Nanobody mutants against small ribosomal subunit protein bS6

The target was small ribosomal subunit protein bS6 from unclassified Nitrospirota.

Target sequence: MPQLYESLFILRPSLADEDIPKMLDKVKATVERAGGTVEHLSNWGKRKLAYEIKQEKKGIYVQLNYRGNGAVVAELERLFRLDDAALKYLTVKVEDNKLPPAATEHAKEPEHGGVQ

Starting nanobody, numbered sequentially along the chain: QVQLQESGGGLVQAGGSLRLSCAASGRTVSSLAMGWYRQAPGKEREFVATINRSGSTEYADSVKGRFTISRDNAKNTVYLQMNSLKPEDTAVYYCAATTAQPSLPLLRHPPVYDYWGQGTQVTVSS

Computed backbone of the complex, before any changes:
Amino acid sequence: MPQLYESLFILRPSLADEDIPKMLDKVKATVERAGGTVEHLSNWGKRKLAYEIKQEKKGIYVQLNYRGNGAVVAELERLFRLDDAALKYLTVKVEDNKLPPAATEHAKEPEHGGVQ
Amino acid sequence: QVQLQESGGGLVQAGGSLRLSCAASGRTVSSLAMGWYRQAPGKEREFVATINRSGSTEYADSVKGRFTISRDNAKNTVYLQMNSLKPEDTAVYYCAATTAQPSLPLLRHPPVYDYWGQGTQVTVSS
């Protein structure tokens, strides 16, 4: 299975409401054109930054999970470097063993023994 | 609005132990991913430990085996048990939280956290 990646990118808080979906579509298309597969995108909304970035105190935070290789990551990060709407980005590799455990998968067999 | 308050810092001799507490209000700690960071004078804020919403943990290599992050839902508090302390552990320790559900590797990075405590000083004398 291709490597799972997770990117967090932060967009300028002044992006118009109509431009946010366009940017998200552009991000997803970039992953797919580079041969990757988008698995999940979560818009966390406008949040305070831990510190100012390019004179902004807030940003629109977006989490993207996708599968691919280093070339997919490079193309996506090139998009973020070139687009003035992107304030900051970071990408990590995600191992499957870092996912939340499945809470219900270990049901015990019924008891065989004793009554009393 | 989440508020975080650290406590338990202080002066301790090398080899000693401290337990830091991070009391949360506004949300239950079971609904948060939380972490500990530290900052020594003149250095950038450094990842120490994190616990995600499901209770999975990760640690910086420099503290593995010595520090343990844990969560007490009844007290709405996250702890950092610090054992075998070294002078290089001297720093202001910060608690951080997010309502998002990023992966454990992403939780090592300060930008993912939008709530931060005021910090508590830990000083380890040689």

All structures and outcomes here were predicted by a model, not measured, and real binding may differ.

The first mutant, S31T in CDR1, ranked about level with the starting design, which remained the reference. Neither serine nor threonine kept a contact with the target, and a new contact between binder Pro111 and target Leu90 brought no evident benefit.

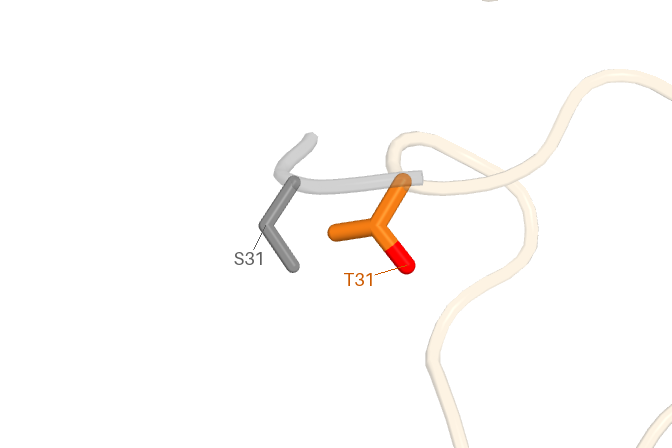
S31T, with the old side chain in gray and the new in orange; target residues, blue in close-ups, are too distant to appear here. These views use one predicted model apiece and draw its polar contacts as dashes; only those that persist from model to model count as bonds in the text.

L106Y in CDR3 was predicted to be severely damaging. Leu106 had rested against Glu6, Leu8, Leu90 and Val92 on the target's strands, whereas the tyrosine mutant could not be placed reliably. This largely aliphatic patch probably had little room for a bulky aromatic ring.

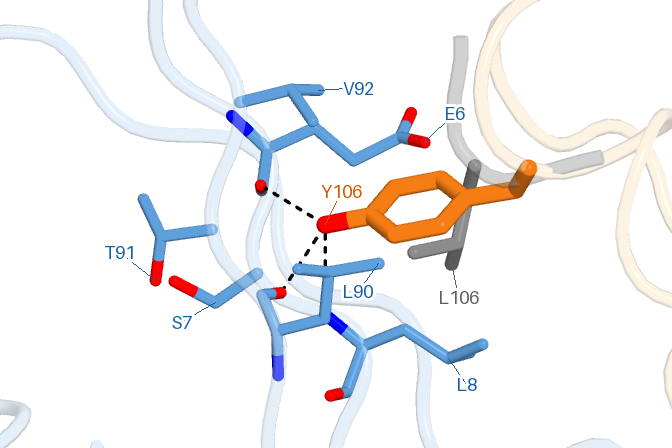
L106Y among target Glu6, Leu8, Leu90 and Val92.

A100E, also in CDR3, outperformed the reference in silico and replaced it. Alanine had touched only target Trp44. Glutamate kept that contact and also reached target Arg47, lying against it and forming a salt bridge. Its length and negative charge seemed well suited to a tryptophan with an arginine close by.

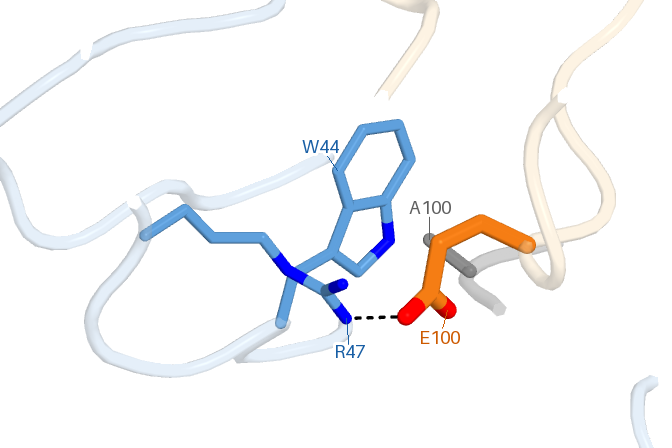
A100E beside target Trp44 and Arg47.

D114Q, near the end of CDR3, ranked higher and was carried forward with A100E. Asp114 had formed a salt bridge with target Arg47, while glutamine stayed against the arginine without the charge pairing. With binder Glu100 already paired there, a second carboxylate may have been redundant or mildly repulsive.

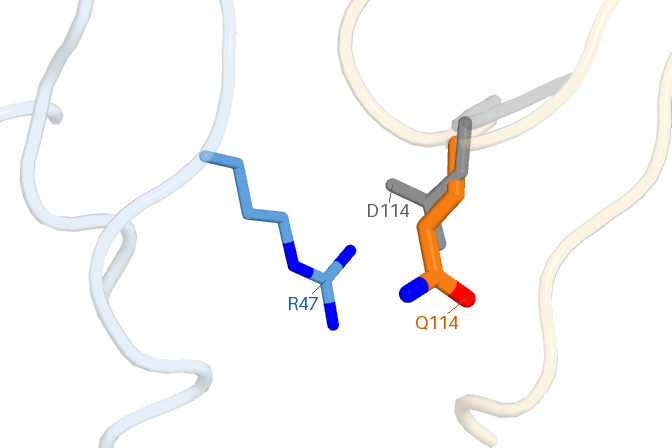
D114Q next to target Arg47.

The CDR3 mutant S103R was inferior by the score. Ser103 had hydrogen-bonded to target Glu6 through both backbone and side chain. Arginine kept the backbone bond and lay against target Glu6 and Val94, but the side-chain bond disappeared and the binder shifted. No salt bridge formed, suggesting that a small, well-placed hydroxyl mattered more than an opposite charge.

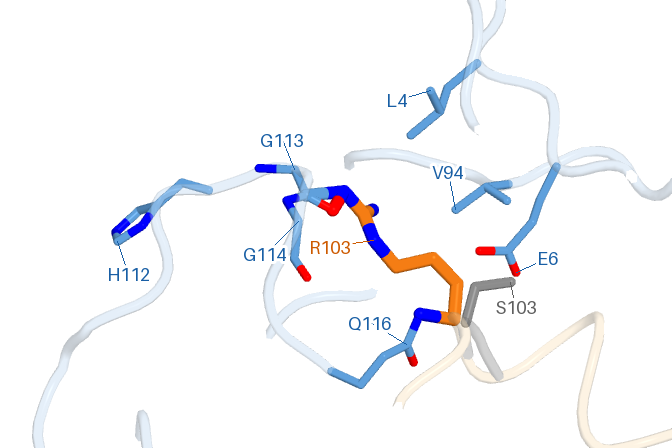
S103R near target Leu4, Glu6 and Val94, with the old binder laid onto the new pose.

Q101I in CDR3 was predicted to be tolerated, leaving the reference as it was. Glutamine had only grazed target Gln63, Pro100, Pro101 and Ala103. Isoleucine settled against Pro101 and Ala102 in a target loop, a reasonable nonpolar match that apparently added little.

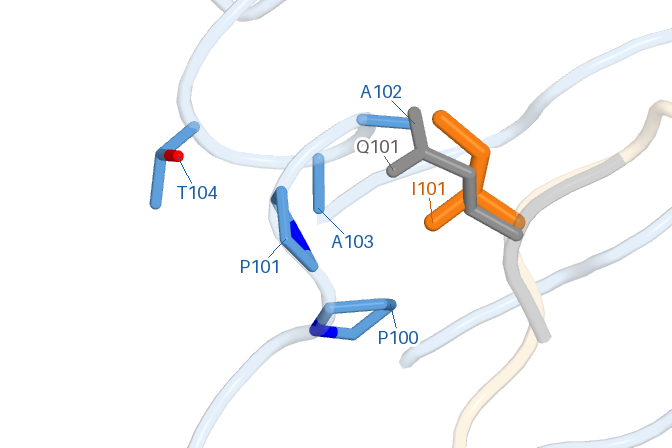
Q101I alongside the target stretch from Pro100 to Thr104.

E100G+P105A+H109Y+V112K underperformed badly in silico. In the reference, binder Glu100 had engaged target Trp44 and Arg47, while binder Pro105, His109 and Val112 had met target Val92, Leu90 and Trp44, respectively. The mutant had no dependable binding arrangement. Removing the salt bridge, loosening CDR3 or putting a charge on a nonpolar contact could each have hurt, but their effects could not be separated.

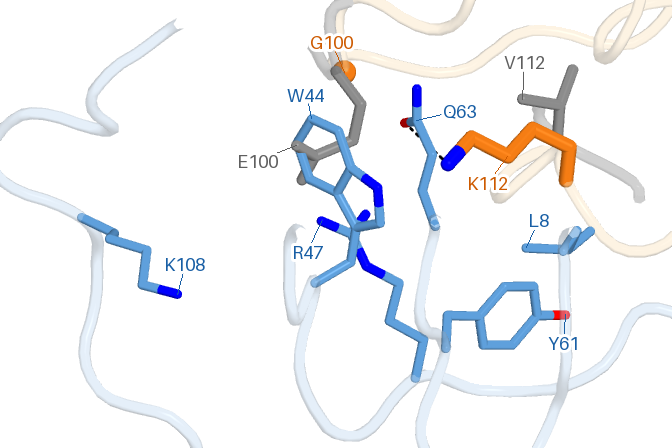
V112K and E100G, with target residues including Leu8, Trp44, Arg47 and Tyr61.

P102L+P105L+H109F+V112I ranked far lower than the reference. Each of these CDR3 positions kept its old partner. In addition, binder Leu102 reached target Gln63, Phe109 reached target Leu8 and Lys88, and Ile112 reached target Leu8. The binder moved, gaining backbone hydrogen bonds to target Gln63 and Tyr61 and a contact with Tyr51, while its Ser103 left target Val94. The larger side chains may have pushed the loop out of a better fit, although no single change could be blamed.

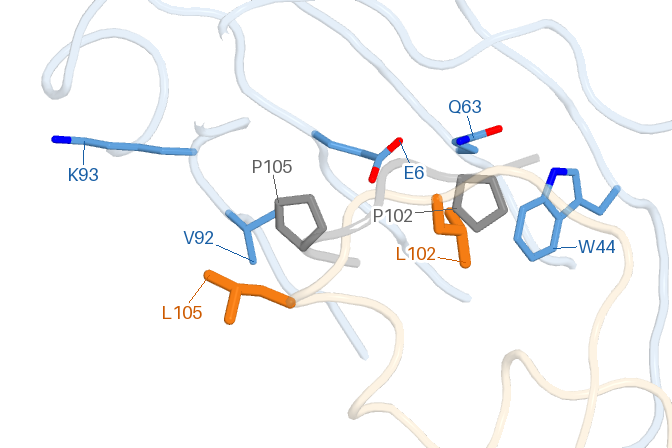
P102L and P105L, with target residues including Trp44, Gln63 and Val92.

By the score, L106F was greatly inferior. Phenylalanine met the same target residues as leucine, but the binder was displaced. Its Glu100, Ser103 and Pro105 lost their packing against target Arg47, Val94 and Val92, respectively, and new contacts with target Gln63, Arg47 and Leu49 did not compensate. Together with L106Y, this suggested that an aromatic ring here disturbed the seating of the surrounding loop.

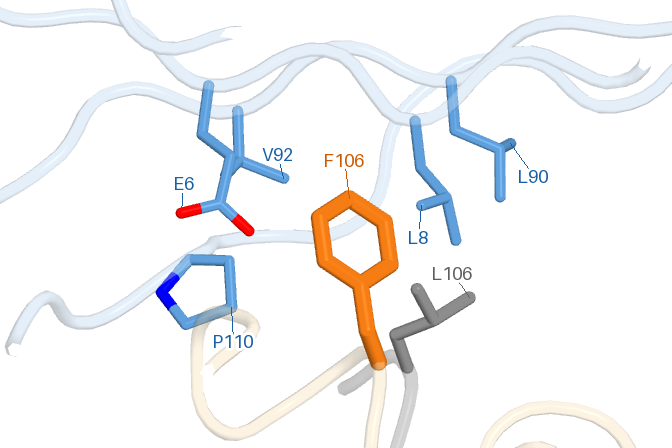
L106F among target Glu6, Leu8, Leu90 and Val92, with the old binder laid onto the new pose.

E58D in CDR2 left the ranking essentially unchanged and was not adopted. Glu58 had formed a salt bridge with target Lys98 in the starting design, but only brushed it in the reference. The shorter aspartate made no lasting contact, and there had probably been little left to lose.

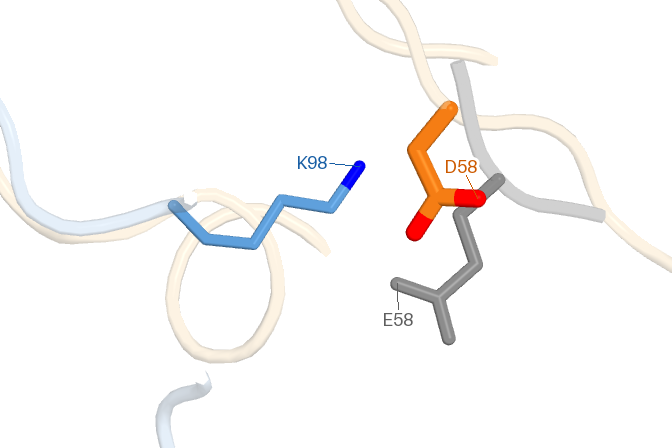
E58D and target Lys98.

For P105Y, the predicted effect was strongly damaging. Proline had sat against target Val92, and tyrosine kept that contact while adding target Lys98. The contacts did not explain the loss, though the large ring may have fitted this part of CDR3 poorly.

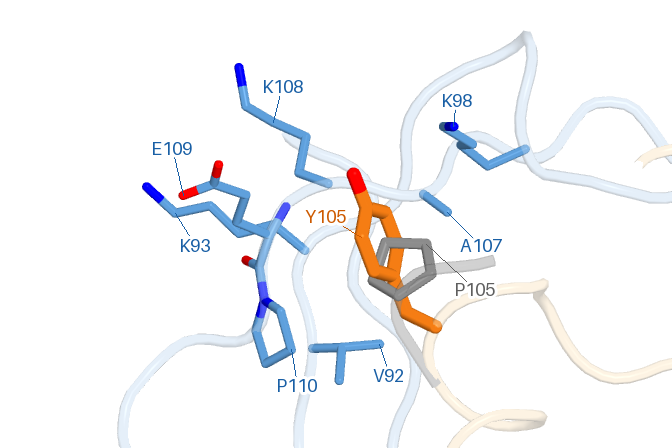
P105Y, with target residues including Val92, Lys93 and Lys98.

P102T+L104I+L106P+Q114Y ranked much lower, and the model found no convincing placement for it. Binder Pro102 and Gln114 had leaned on target Trp44 and Arg47, respectively, while Leu104 had scarcely reached target Lys98. Losing binder Leu106 from its aliphatic patch was a plausible cause, given the earlier mutants there, but L106P was not tested alone.

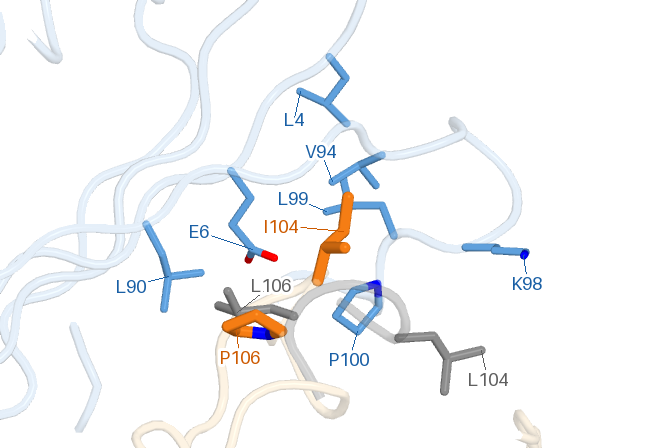
L106P and L104I laid onto the earlier design's pose, near target Glu6, Leu90, Val94 and Lys98.

E58D+Q101I+P105E+P111I was superior by the score and became the reference. Binder Asp58 had no stable partner, while Ile101 touched target Ala102 and made a backbone hydrogen bond to target Gln63. Where Pro105 had met only target Val92, glutamate extended along Val92, Val94 and Glu95 and hydrogen-bonded to the Glu95 backbone. Ile111 replaced a proline that had made only glancing contacts, nestling against target Ile10, Tyr51, Tyr61 and Lys88 with a backbone hydrogen bond to Tyr61. Binder Gln114 also gained a hydrogen bond to target Arg47, and Ser103 lost touch with target Val94. Since E58D and Q101I had each been neutral alone, the gain probably came from P105E, P111I or the combination.

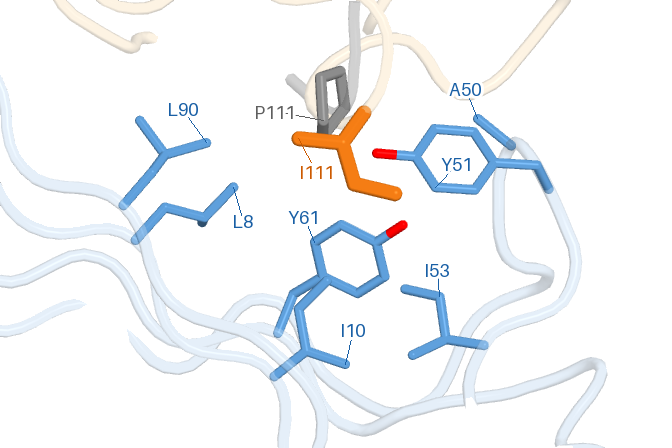
P111I, with target residues including Ile10, Tyr51 and Tyr61.

S31T, made on this new reference, was predicted to be tolerated without benefit and was not kept. The CDR1 residue again held no contact before or after the change, although binder Ile101 picked up target Pro101.

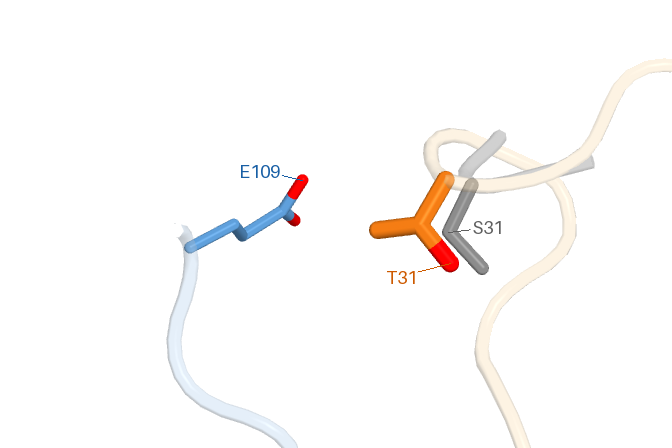
S31T and target Glu109.

The reversion I111P performed about as well as the reference in silico, so Ile111 stayed. Proline gave up the close packing and the backbone bond to target Tyr61, and the hydrogen bond from binder Gln114 to target Arg47 also vanished. These contacts therefore appeared dispensable. That pointed toward P105E as a source of the earlier gain, although it was never isolated.

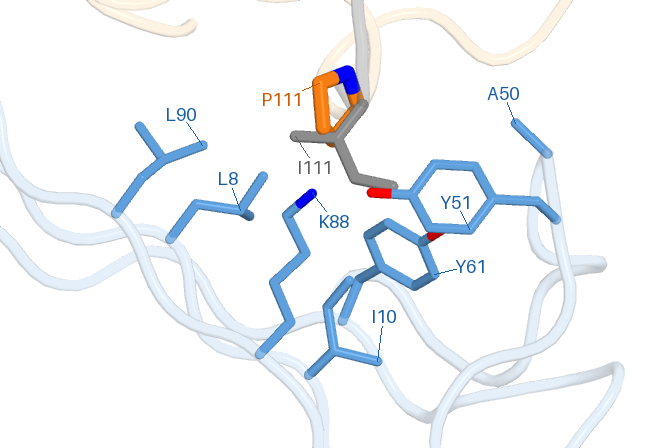
I111P near target Ile10, Tyr51, Tyr61 and Lys88.

T28P in CDR1 ranked neither clearly higher nor lower and was left out. Neither residue engaged the target consistently, and an added contact between binder Ile101 and target Pro101 again made no evident difference.

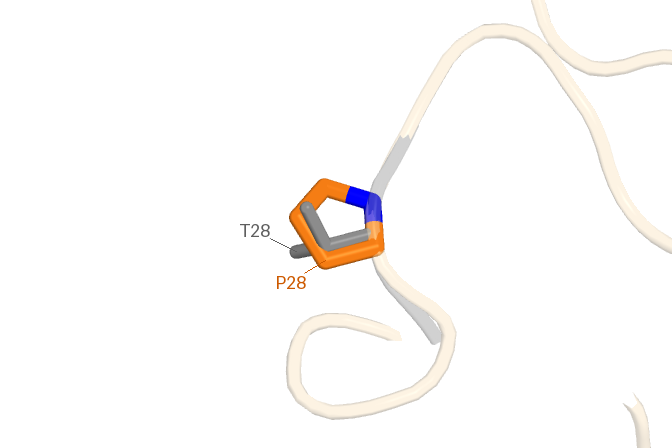
T28P, with no target residue near enough to be drawn.

The best design overall carried E58D+A100E+Q101I+P105E+P111I+D114Q. It ranked far higher than the starting nanobody, and its interface was predicted with confidence.

Final sequence: QVQLQESGGGLVQAGGSLRLSCAASGRTVSSLAMGWYRQAPGKEREFVATINRSGSTDYADSVKGRFTISRDNAKNTVYLQMNSLKPEDTAVYYCAATTEIPSLELLRHPIVYQYWGQGTQVTVSS

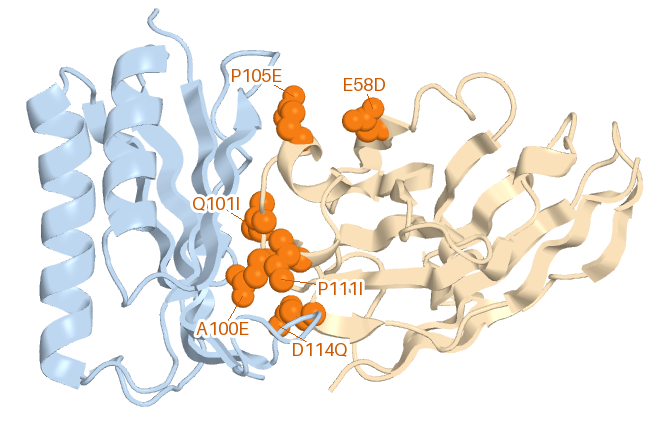
The final complex, with the target in pale blue, the binder in pale orange and the side chains that differ from the start as orange spheres.

The predictions favored a binder that laid CDR3 across the target's strands and neighboring loops. The clearest preferences were leucine at binder position 106 for the target patch of Leu8, Leu90 and Val92, a small hydrogen-bonding serine at 103 for target Glu6, and glutamate at 100 for target Trp44 and Arg47. With that glutamate present, neutral glutamine was preferred to aspartate at 114. Glutamate at 105, reaching the backbone of target Glu95, was favored as part of a combination. Binder Pro102 and Val112 on target Trp44, and binder His109 on target Leu90, were retained but were only ever varied in groups.

Binder position 101 accepted glutamine or isoleucine, 111 accepted proline or isoleucine, and the changes tried in CDR1 and CDR2 mattered little. The predictions disfavored aromatic rings at 106, tyrosine at 105, arginine at 103, and enlarging several CDR3 side chains together. Extra contacts were not enough by themselves, especially when the binder shifted to make them.